# Editing a nanobody against a DUF4262 protein

The binder covers a mixed surface of strands, helices and loops on a DUF4262 domain-containing protein from Sphingomonadaceae. Aromatic and aliphatic side chains lie there among many acidic ones.

Target sequence: MSDRPLNDYETRILANVRDHGCHVVSVFDSEDDAKSFVYSVGFWESVGQPEVIILGLPAQMGAFAVNETYRQCKAGLQLADGQLIEGLLDGYDVTCMARAVDRQHLIPDYLNSALWYHNFRTGQPLDAVYQLVWTYEGRWPWDEAAPVELLEDQPLLYSGKFH

Starting nanobody (VHH): EVQLVESGGGLVQPGGSLTLSCAASGFTIGLASPAWYRQAPGKKRELVAGILSRGLTLYMDSVKGRFTISRDNAKNSVYLQMNSLRAEDTAVYYCAALDASGRGLEDDALYWGQGTLVTVSS

Predicted complex (target, then binder):
Amino acid sequence: MSDRPLNDYETRILANVRDHGCHVVSVFDSEDDAKSFVYSVGFWESVGQPEVIILGLPAQMGAFAVNETYRQCKAGLQLADGQLIEGLLDGYDVTCMARAVDRQHLIPDYLNSALWYHNFRTGQPLDAVYQLVWTYEGRWPWDEAAPVELLEDQPLLYSGKFH
Amino acid sequence: EVQLVESGGGLVQPGGSLTLSCAASGFTIGLASPAWYRQAPGKKRELVAGILSRGLTLYMDSVKGRFTISRDNAKNSVYLQMNSLRAEDTAVYYCAALDASGRGLEDDALYWGQGTLVTVSS
């Protein structure tokens, strides 16, 4: 572990993982809202699962989906590539699919706090993250009938040959 | 400095309509992800409708087809048109917007108005 004092952000992350099982990070870009996303910190430690990232949703919906993923993992959900995950956003007609994030996207621009936390707690690089891909009016971003904005708001961080 | 001010609430009969308005100051609403939330007595606050960054709209299932969220960037405002109102729509309605400049701290980036009461009653 690092022997230098932690800053306020780092201390908050440790406290949230200790007290709530995870910390949730919301990231927003004022010039490109498609770069707005929410991700988890501490899933590996608390529930033995990869971290998750969800792009393009309003911040509270993204945070709710991440927190609900934590609760389902605590109840036994094992995240796997291509897995449908129900109930993350009940009442909003949204289904999610977990997709394994490519190594090229495991970078500070997407996962700064999760990269730091994993190395800080384990001495090892973070190597497993899943993107939660969501539907709009029953359509996936790769569906022919999907509005083009669905993919533009939700850039794919994996090598998608699913469609 | 940053303010969201809701208006347009009131008492309405079932089947009636209301338009809620939210005026933003201290930031540009067109660079935010505006949303309407509501909270009925004894219930958790819930997202009613939101506008995604490229214009897609999201609605809770119970209001889809009856409510329409929109924004007017020239007036720095967001609206909720509520039609076919039902008693279960009775709540305090809040405008919320996420400042696009937020970085990794959920609570610091989200702004709320004071709320406007909508009562649907015979």

All structures and binding effects here are inferred by computation, not observed. Numbering runs sequentially along each chain, without an antibody scheme. Each candidate edits the baseline, the best binder so far.

## Valine in place of Leu110

Problem: Classify predicted binding with valine in place of Leu110 as increased, decreased or unchanged.

Solution: About unchanged, so the baseline stays. This CDR3 leucine rests against target Gln60, while the shorter valine makes no lasting contact. That packing seems to contribute little.

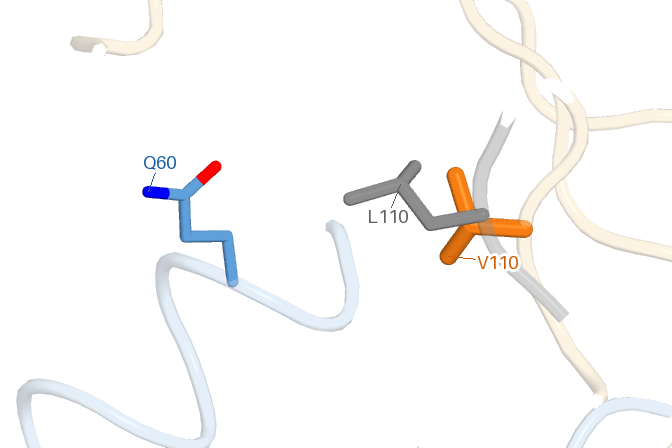
Valine (orange) in place of Leu110 (gray), with target Gln60 (blue). Dashes in these pictures mark polar contacts in a single prediction; some don't hold up in repeat predictions, and the text doesn't count them.

## Proline in place of Arg54, glycine in place of Leu98

Problem: Following these edits, how does the binder compare with the baseline?

Solution: It is predicted to bind comparably and is not kept. In CDR2, proline gives up arginine's salt bridges to target Asp32 and Asp153. In CDR3, glycine loses target Phe28 and Ala59. Binder Leu58 also sheds some packing. Either these contacts are worth little, or the edits offset each other.

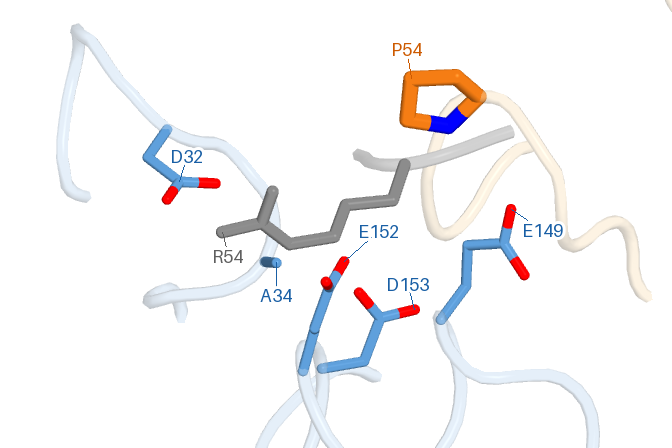
Proline in place of Arg54, with target Asp32, Glu149, Glu152 and Asp153.

## Serine in place of Arg54

Problem: Does serine in place of Arg54 bring stronger binding?

Solution: Yes, much stronger binding is predicted, and this becomes the baseline. The salt bridges go, but serine still touches target Glu149 and hydrogen-bonds to target Asp153 through both backbone and side chain. A compact hydroxyl may fit this acidic helix better than a long, flexible cation.

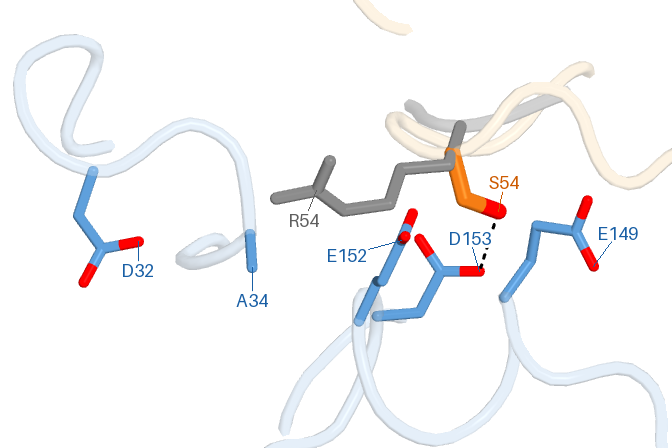
Serine in place of Arg54, with target Asp32, Glu149, Glu152 and Asp153.

## Glutamine in place of Leu56, phenylalanine in place of Asp99

Problem: Would you say this candidate binds more tightly or more loosely than the baseline?

Solution: Far more loosely, by prediction. Leu56 in CDR2 lies against target Tyr136, Pro147, Glu149 and Leu150, while Asp99 in CDR3 only grazes target Phe28. The candidate cannot be placed reliably. A polar amide may suit leucine's largely nonpolar patch poorly, but either edit could be responsible.

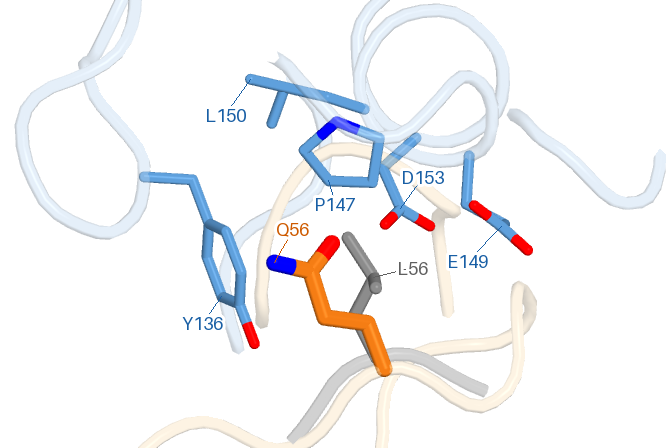
Glutamine in place of Leu56, laid onto the baseline pose, with target Tyr136, Pro147, Glu149 and Leu150.

## Methionine in place of Leu56

Problem: How does methionine in place of Leu56 affect the thermodynamic favorability of binding?

Solution: Computed favorability goes down. Methionine reaches the same target residues as leucine, and binder Leu52 gains contact with target Leu57, so the contacts do not explain the loss. Perhaps leucine's branched, less flexible shape fits better.

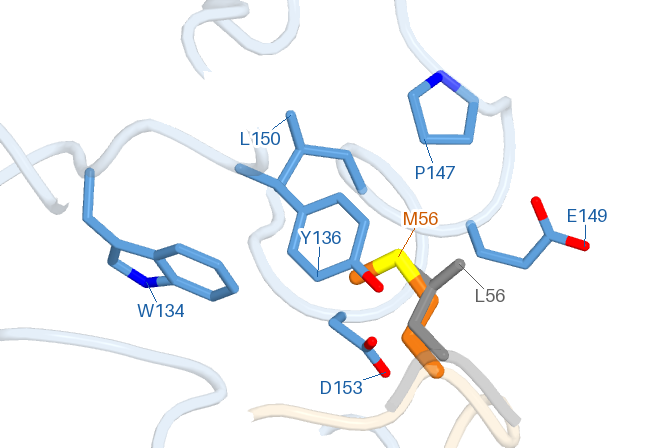
Methionine in place of Leu56, with target Tyr136, Pro147, Glu149 and Leu150.

## Isoleucine in place of Leu52, leucine in place of Ser53

Problem: Is binding increased, decreased or unchanged by these CDR2 edits?

Solution: Predicted binding is greatly decreased. In the baseline, Leu52 nestles against target Pro58, Trp134 and Asp153, and Ser53 brushes target Asp33 and Asp153. No dependable bound arrangement emerges for the candidate. Branching nearer the backbone at 52, or greasy bulk beside acids at 53, could be the cause.

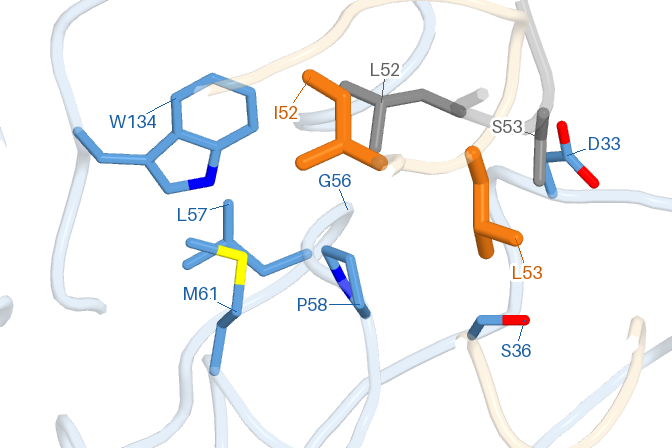
Isoleucine in place of Leu52 and leucine in place of Ser53, with target Asp33, Pro58 and Trp134.

## Tryptophan in place of Leu56, serine in place of Ala100

Problem: With these edits, how does binding compare with the baseline's?

Solution: It is predicted to be far worse. The candidate's position on the target is uncertain, leaving its contacts unknown. Tryptophan may be too large for leucine's place beside target Tyr136 and Leu150. Ala100 in CDR3 only skims target Phe28 and Ser30, though its edit may also matter.

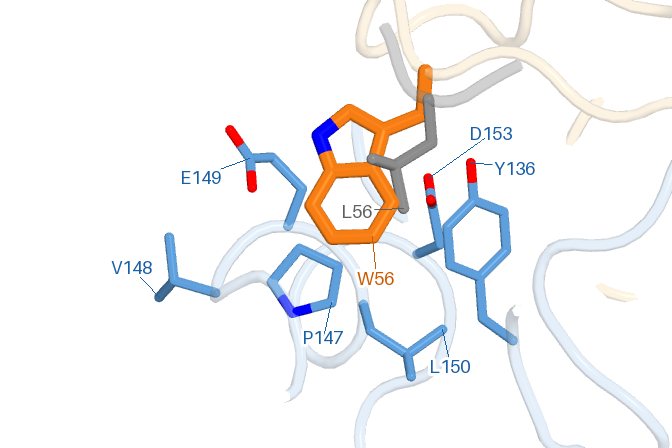
Tryptophan in place of Leu56, laid onto the baseline pose, with target Tyr136, Pro147, Glu149 and Leu150.

## Aspartate in place of Ser53, asparagine in place of Gly104

Problem: Does this pair strengthen binding beyond the baseline?

Solution: Yes, modelled binding is stronger, and both edits join Ser54 in the baseline. Both old residues have only glancing contacts. Asp53 now sits against target Ala34 and hydrogen-bonds to the backbone and side chain of target Ser36, plausibly because carboxylates are good acceptors. In CDR3, Asn104 forms a backbone-to-backbone hydrogen bond with target Phe28. Neither edit can be credited alone.

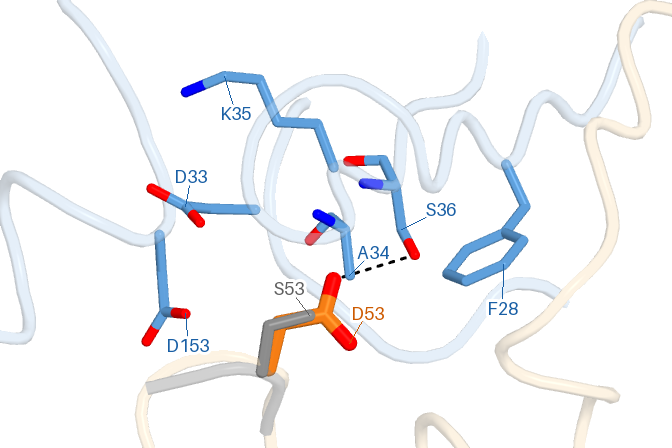
Aspartate in place of Ser53, with target Asp33, Ala34, Lys35 and Ser36.

## Asparagine in place of Ser54, phenylalanine in place of Ala100

Problem: What do these edits do to the favorability of binding?

Solution: It drops sharply in the prediction. No trustworthy complex emerges. Asparagine might disturb serine's hydrogen bonds to target Asp153, or phenylalanine might crowd target Phe28 and Ser30, which alanine scarcely reaches.

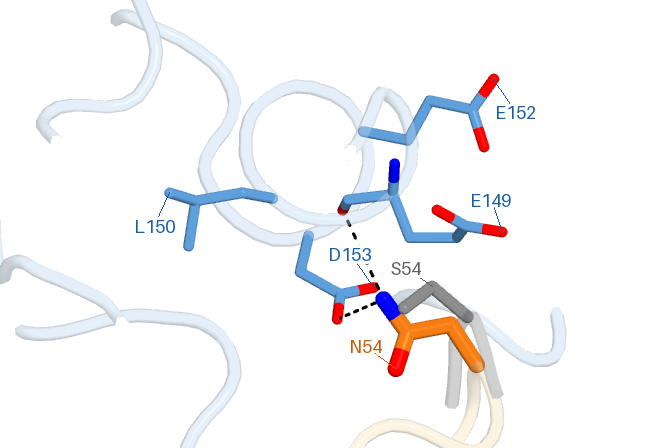
Asparagine in place of Ser54, with target Glu149, Leu150, Glu152 and Asp153.

## Asparagine in place of Ser54 alone

Problem: Can you tell whether this single edit makes binding tighter or looser than the baseline's?

Solution: Much looser binding is predicted. Again the binder has no reliable placement, so the loss does not require phenylalanine at 100. Asparagine can donate hydrogen bonds, but its larger amide probably cannot copy serine's geometry at target Asp153.

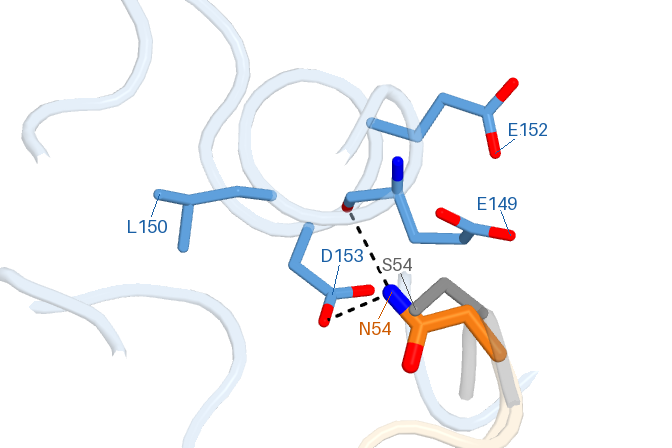
Asparagine in place of Ser54, beside target Glu149, Leu150, Glu152 and Asp153.

## Lysine in place of Leu56

Problem: Classify binding with lysine in place of Leu56 as increased, decreased or unchanged.

Solution: Greatly decreased, as computed. The bound arrangement is unresolved. Although target Glu149 offers an opposite charge, leucine's other partners, target Tyr136, Pro147 and Leu150, probably offer little to repay stripping water from lysine.

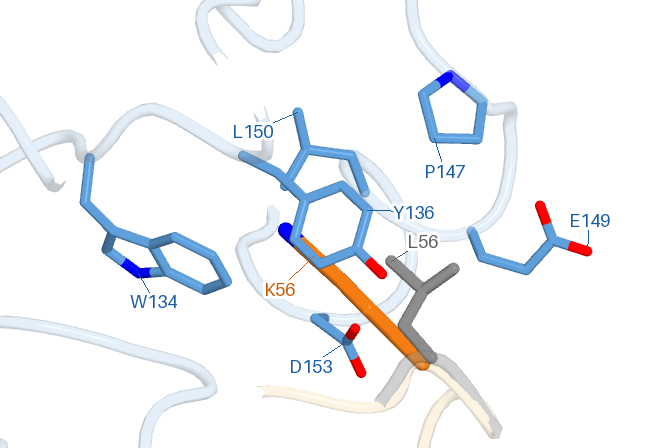
Lysine in place of Leu56, laid onto the baseline pose, with target Tyr136, Pro147, Glu149 and Leu150.

## Glycine in place of both Ser54 and Leu98

Problem: Following these edits, how does the candidate compare with the baseline?

Solution: It is expected to bind worse. Gly54 keeps the backbone hydrogen bond to target Asp153 but loses the side-chain bond and the contact with target Glu149. Gly98 lets go of target Phe28, and binder Leu52, Asp61 and Glu106 lose packing too. The missing hydroxyl may matter, as may greater loop flexibility, but the edits are not separated.

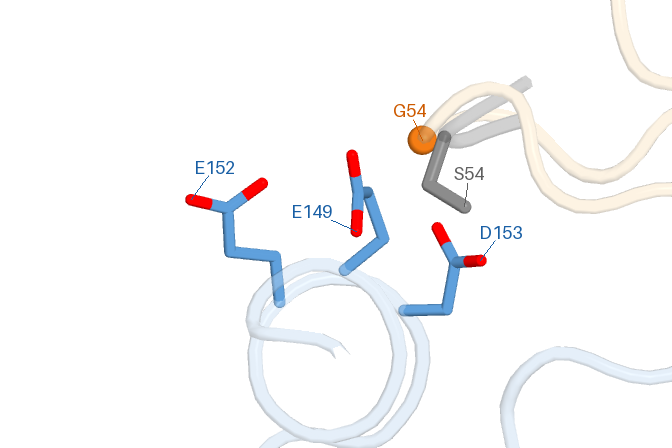
Glycine in place of Ser54, with target Glu149, Glu152 and Asp153.

## Leucine in place of Tyr59

Problem: Does leucine in place of Tyr59 bring stronger binding?

Solution: No, predicted binding weakens. Either side chain at this CDR2 position hardly meets target Tyr92, so local contacts give no explanation. Elsewhere, binder Gly102 loses a backbone hydrogen bond to target Ser30, which suggests an indirect effect.

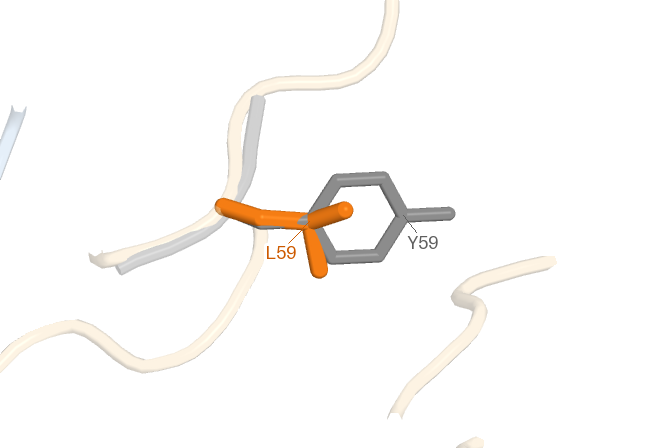
Leucine in place of Tyr59, with no target residue close enough to draw.

## Glutamine in place of Leu98, glutamate in place of Asp99

Problem: Would you expect tighter or looser binding from these CDR3 edits?

Solution: Neither; modelled binding is about the same, and the baseline stays. Glutamine leans on target Phe28 as leucine does, and glutamate, like aspartate, only brushes it. Binder Leu105 gains contact with target Val27 without evident benefit. These positions appear to tolerate some change.

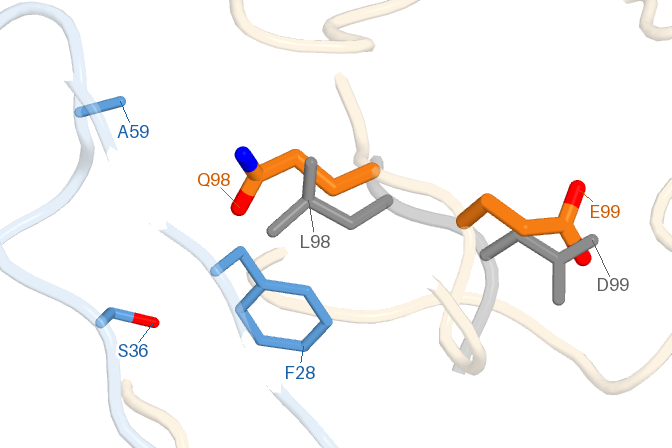
Glutamine in place of Leu98 and glutamate in place of Asp99, with target Phe28, Ser36 and Ala59.

## Methionine in place of Ser33, asparagine in place of Asp107

Problem: How is the favorability of binding affected by this pair?

Solution: Predicted favorability goes up, and both edits are kept. In CDR1, the longer methionine packs against target Ser36, which serine only grazes. In CDR3, position 107 trades a salt bridge with target Arg12 for a backbone-to-backbone hydrogen bond with target Ser26. Binder Asp53 also gains contact with target Lys35. Added packing, pairing with the target strand, or both may explain the gain.

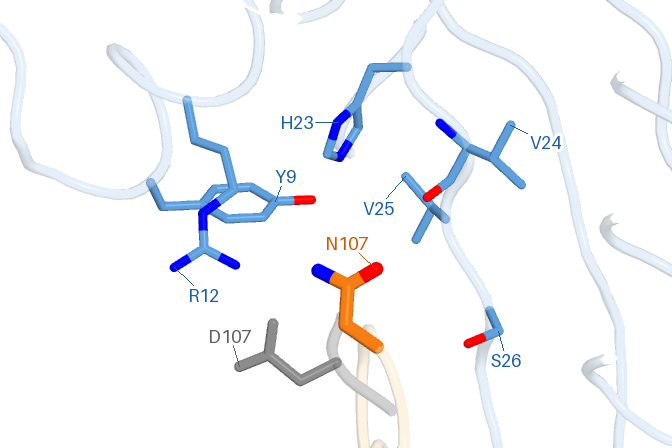
Asparagine in place of Asp107, with target Tyr9, Arg12, Val25 and Ser26.

## The edits carried forward

The best design overall has methionine in place of Ser33, aspartate in place of Ser53, serine in place of Arg54, and asparagine in place of both Gly104 and Asp107. It is predicted to bind far better than the start, with a confidently modelled interface.

Final sequence: EVQLVESGGGLVQPGGSLTLSCAASGFTIGLAMPAWYRQAPGKKRELVAGILDSGLTLYMDSVKGRFTISRDNAKNSVYLQMNSLRAEDTAVYYCAALDASGRNLENDALYWGQGTLVTVSS

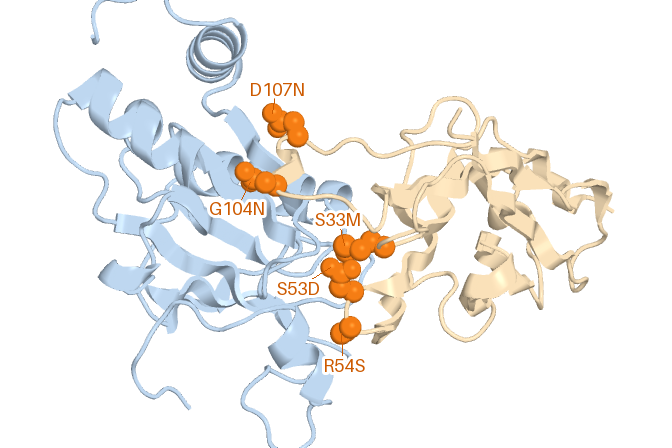
The final complex, with the target pale blue, the binder pale orange and the side chains that differ from the start as orange spheres.

## What this target wants from a binder

The clearest predicted preferences lie in CDR2: a small hydroxyl at 54 to hydrogen-bond with target Asp153, and leucine at 56 against target Tyr136, Pro147 and Leu150. The predictions also favor retaining binder Tyr59 and, less certainly, Leu52.

In the favored design, the CDR3 backbone hydrogen-bonds along target Ser26, Phe28 and Ser30. Binder Asp53 with Asn104, and Met33 with Asn107, are supported only as pairs. In the framework, Tyr37 meets target Gln60, while Leu47, Met60 and Asp61 gather around target Tyr92, though no candidate tests them. Binder positions 98 and 110 look less demanding.

The predictions argue against arginine or asparagine at 54 and methionine or lysine at 56. Glutamine or tryptophan at 56, and isoleucine at 52 with leucine at 53, are suspect from paired edits only. Beside this target's acidic helix, they favor size and shape over added positive charge.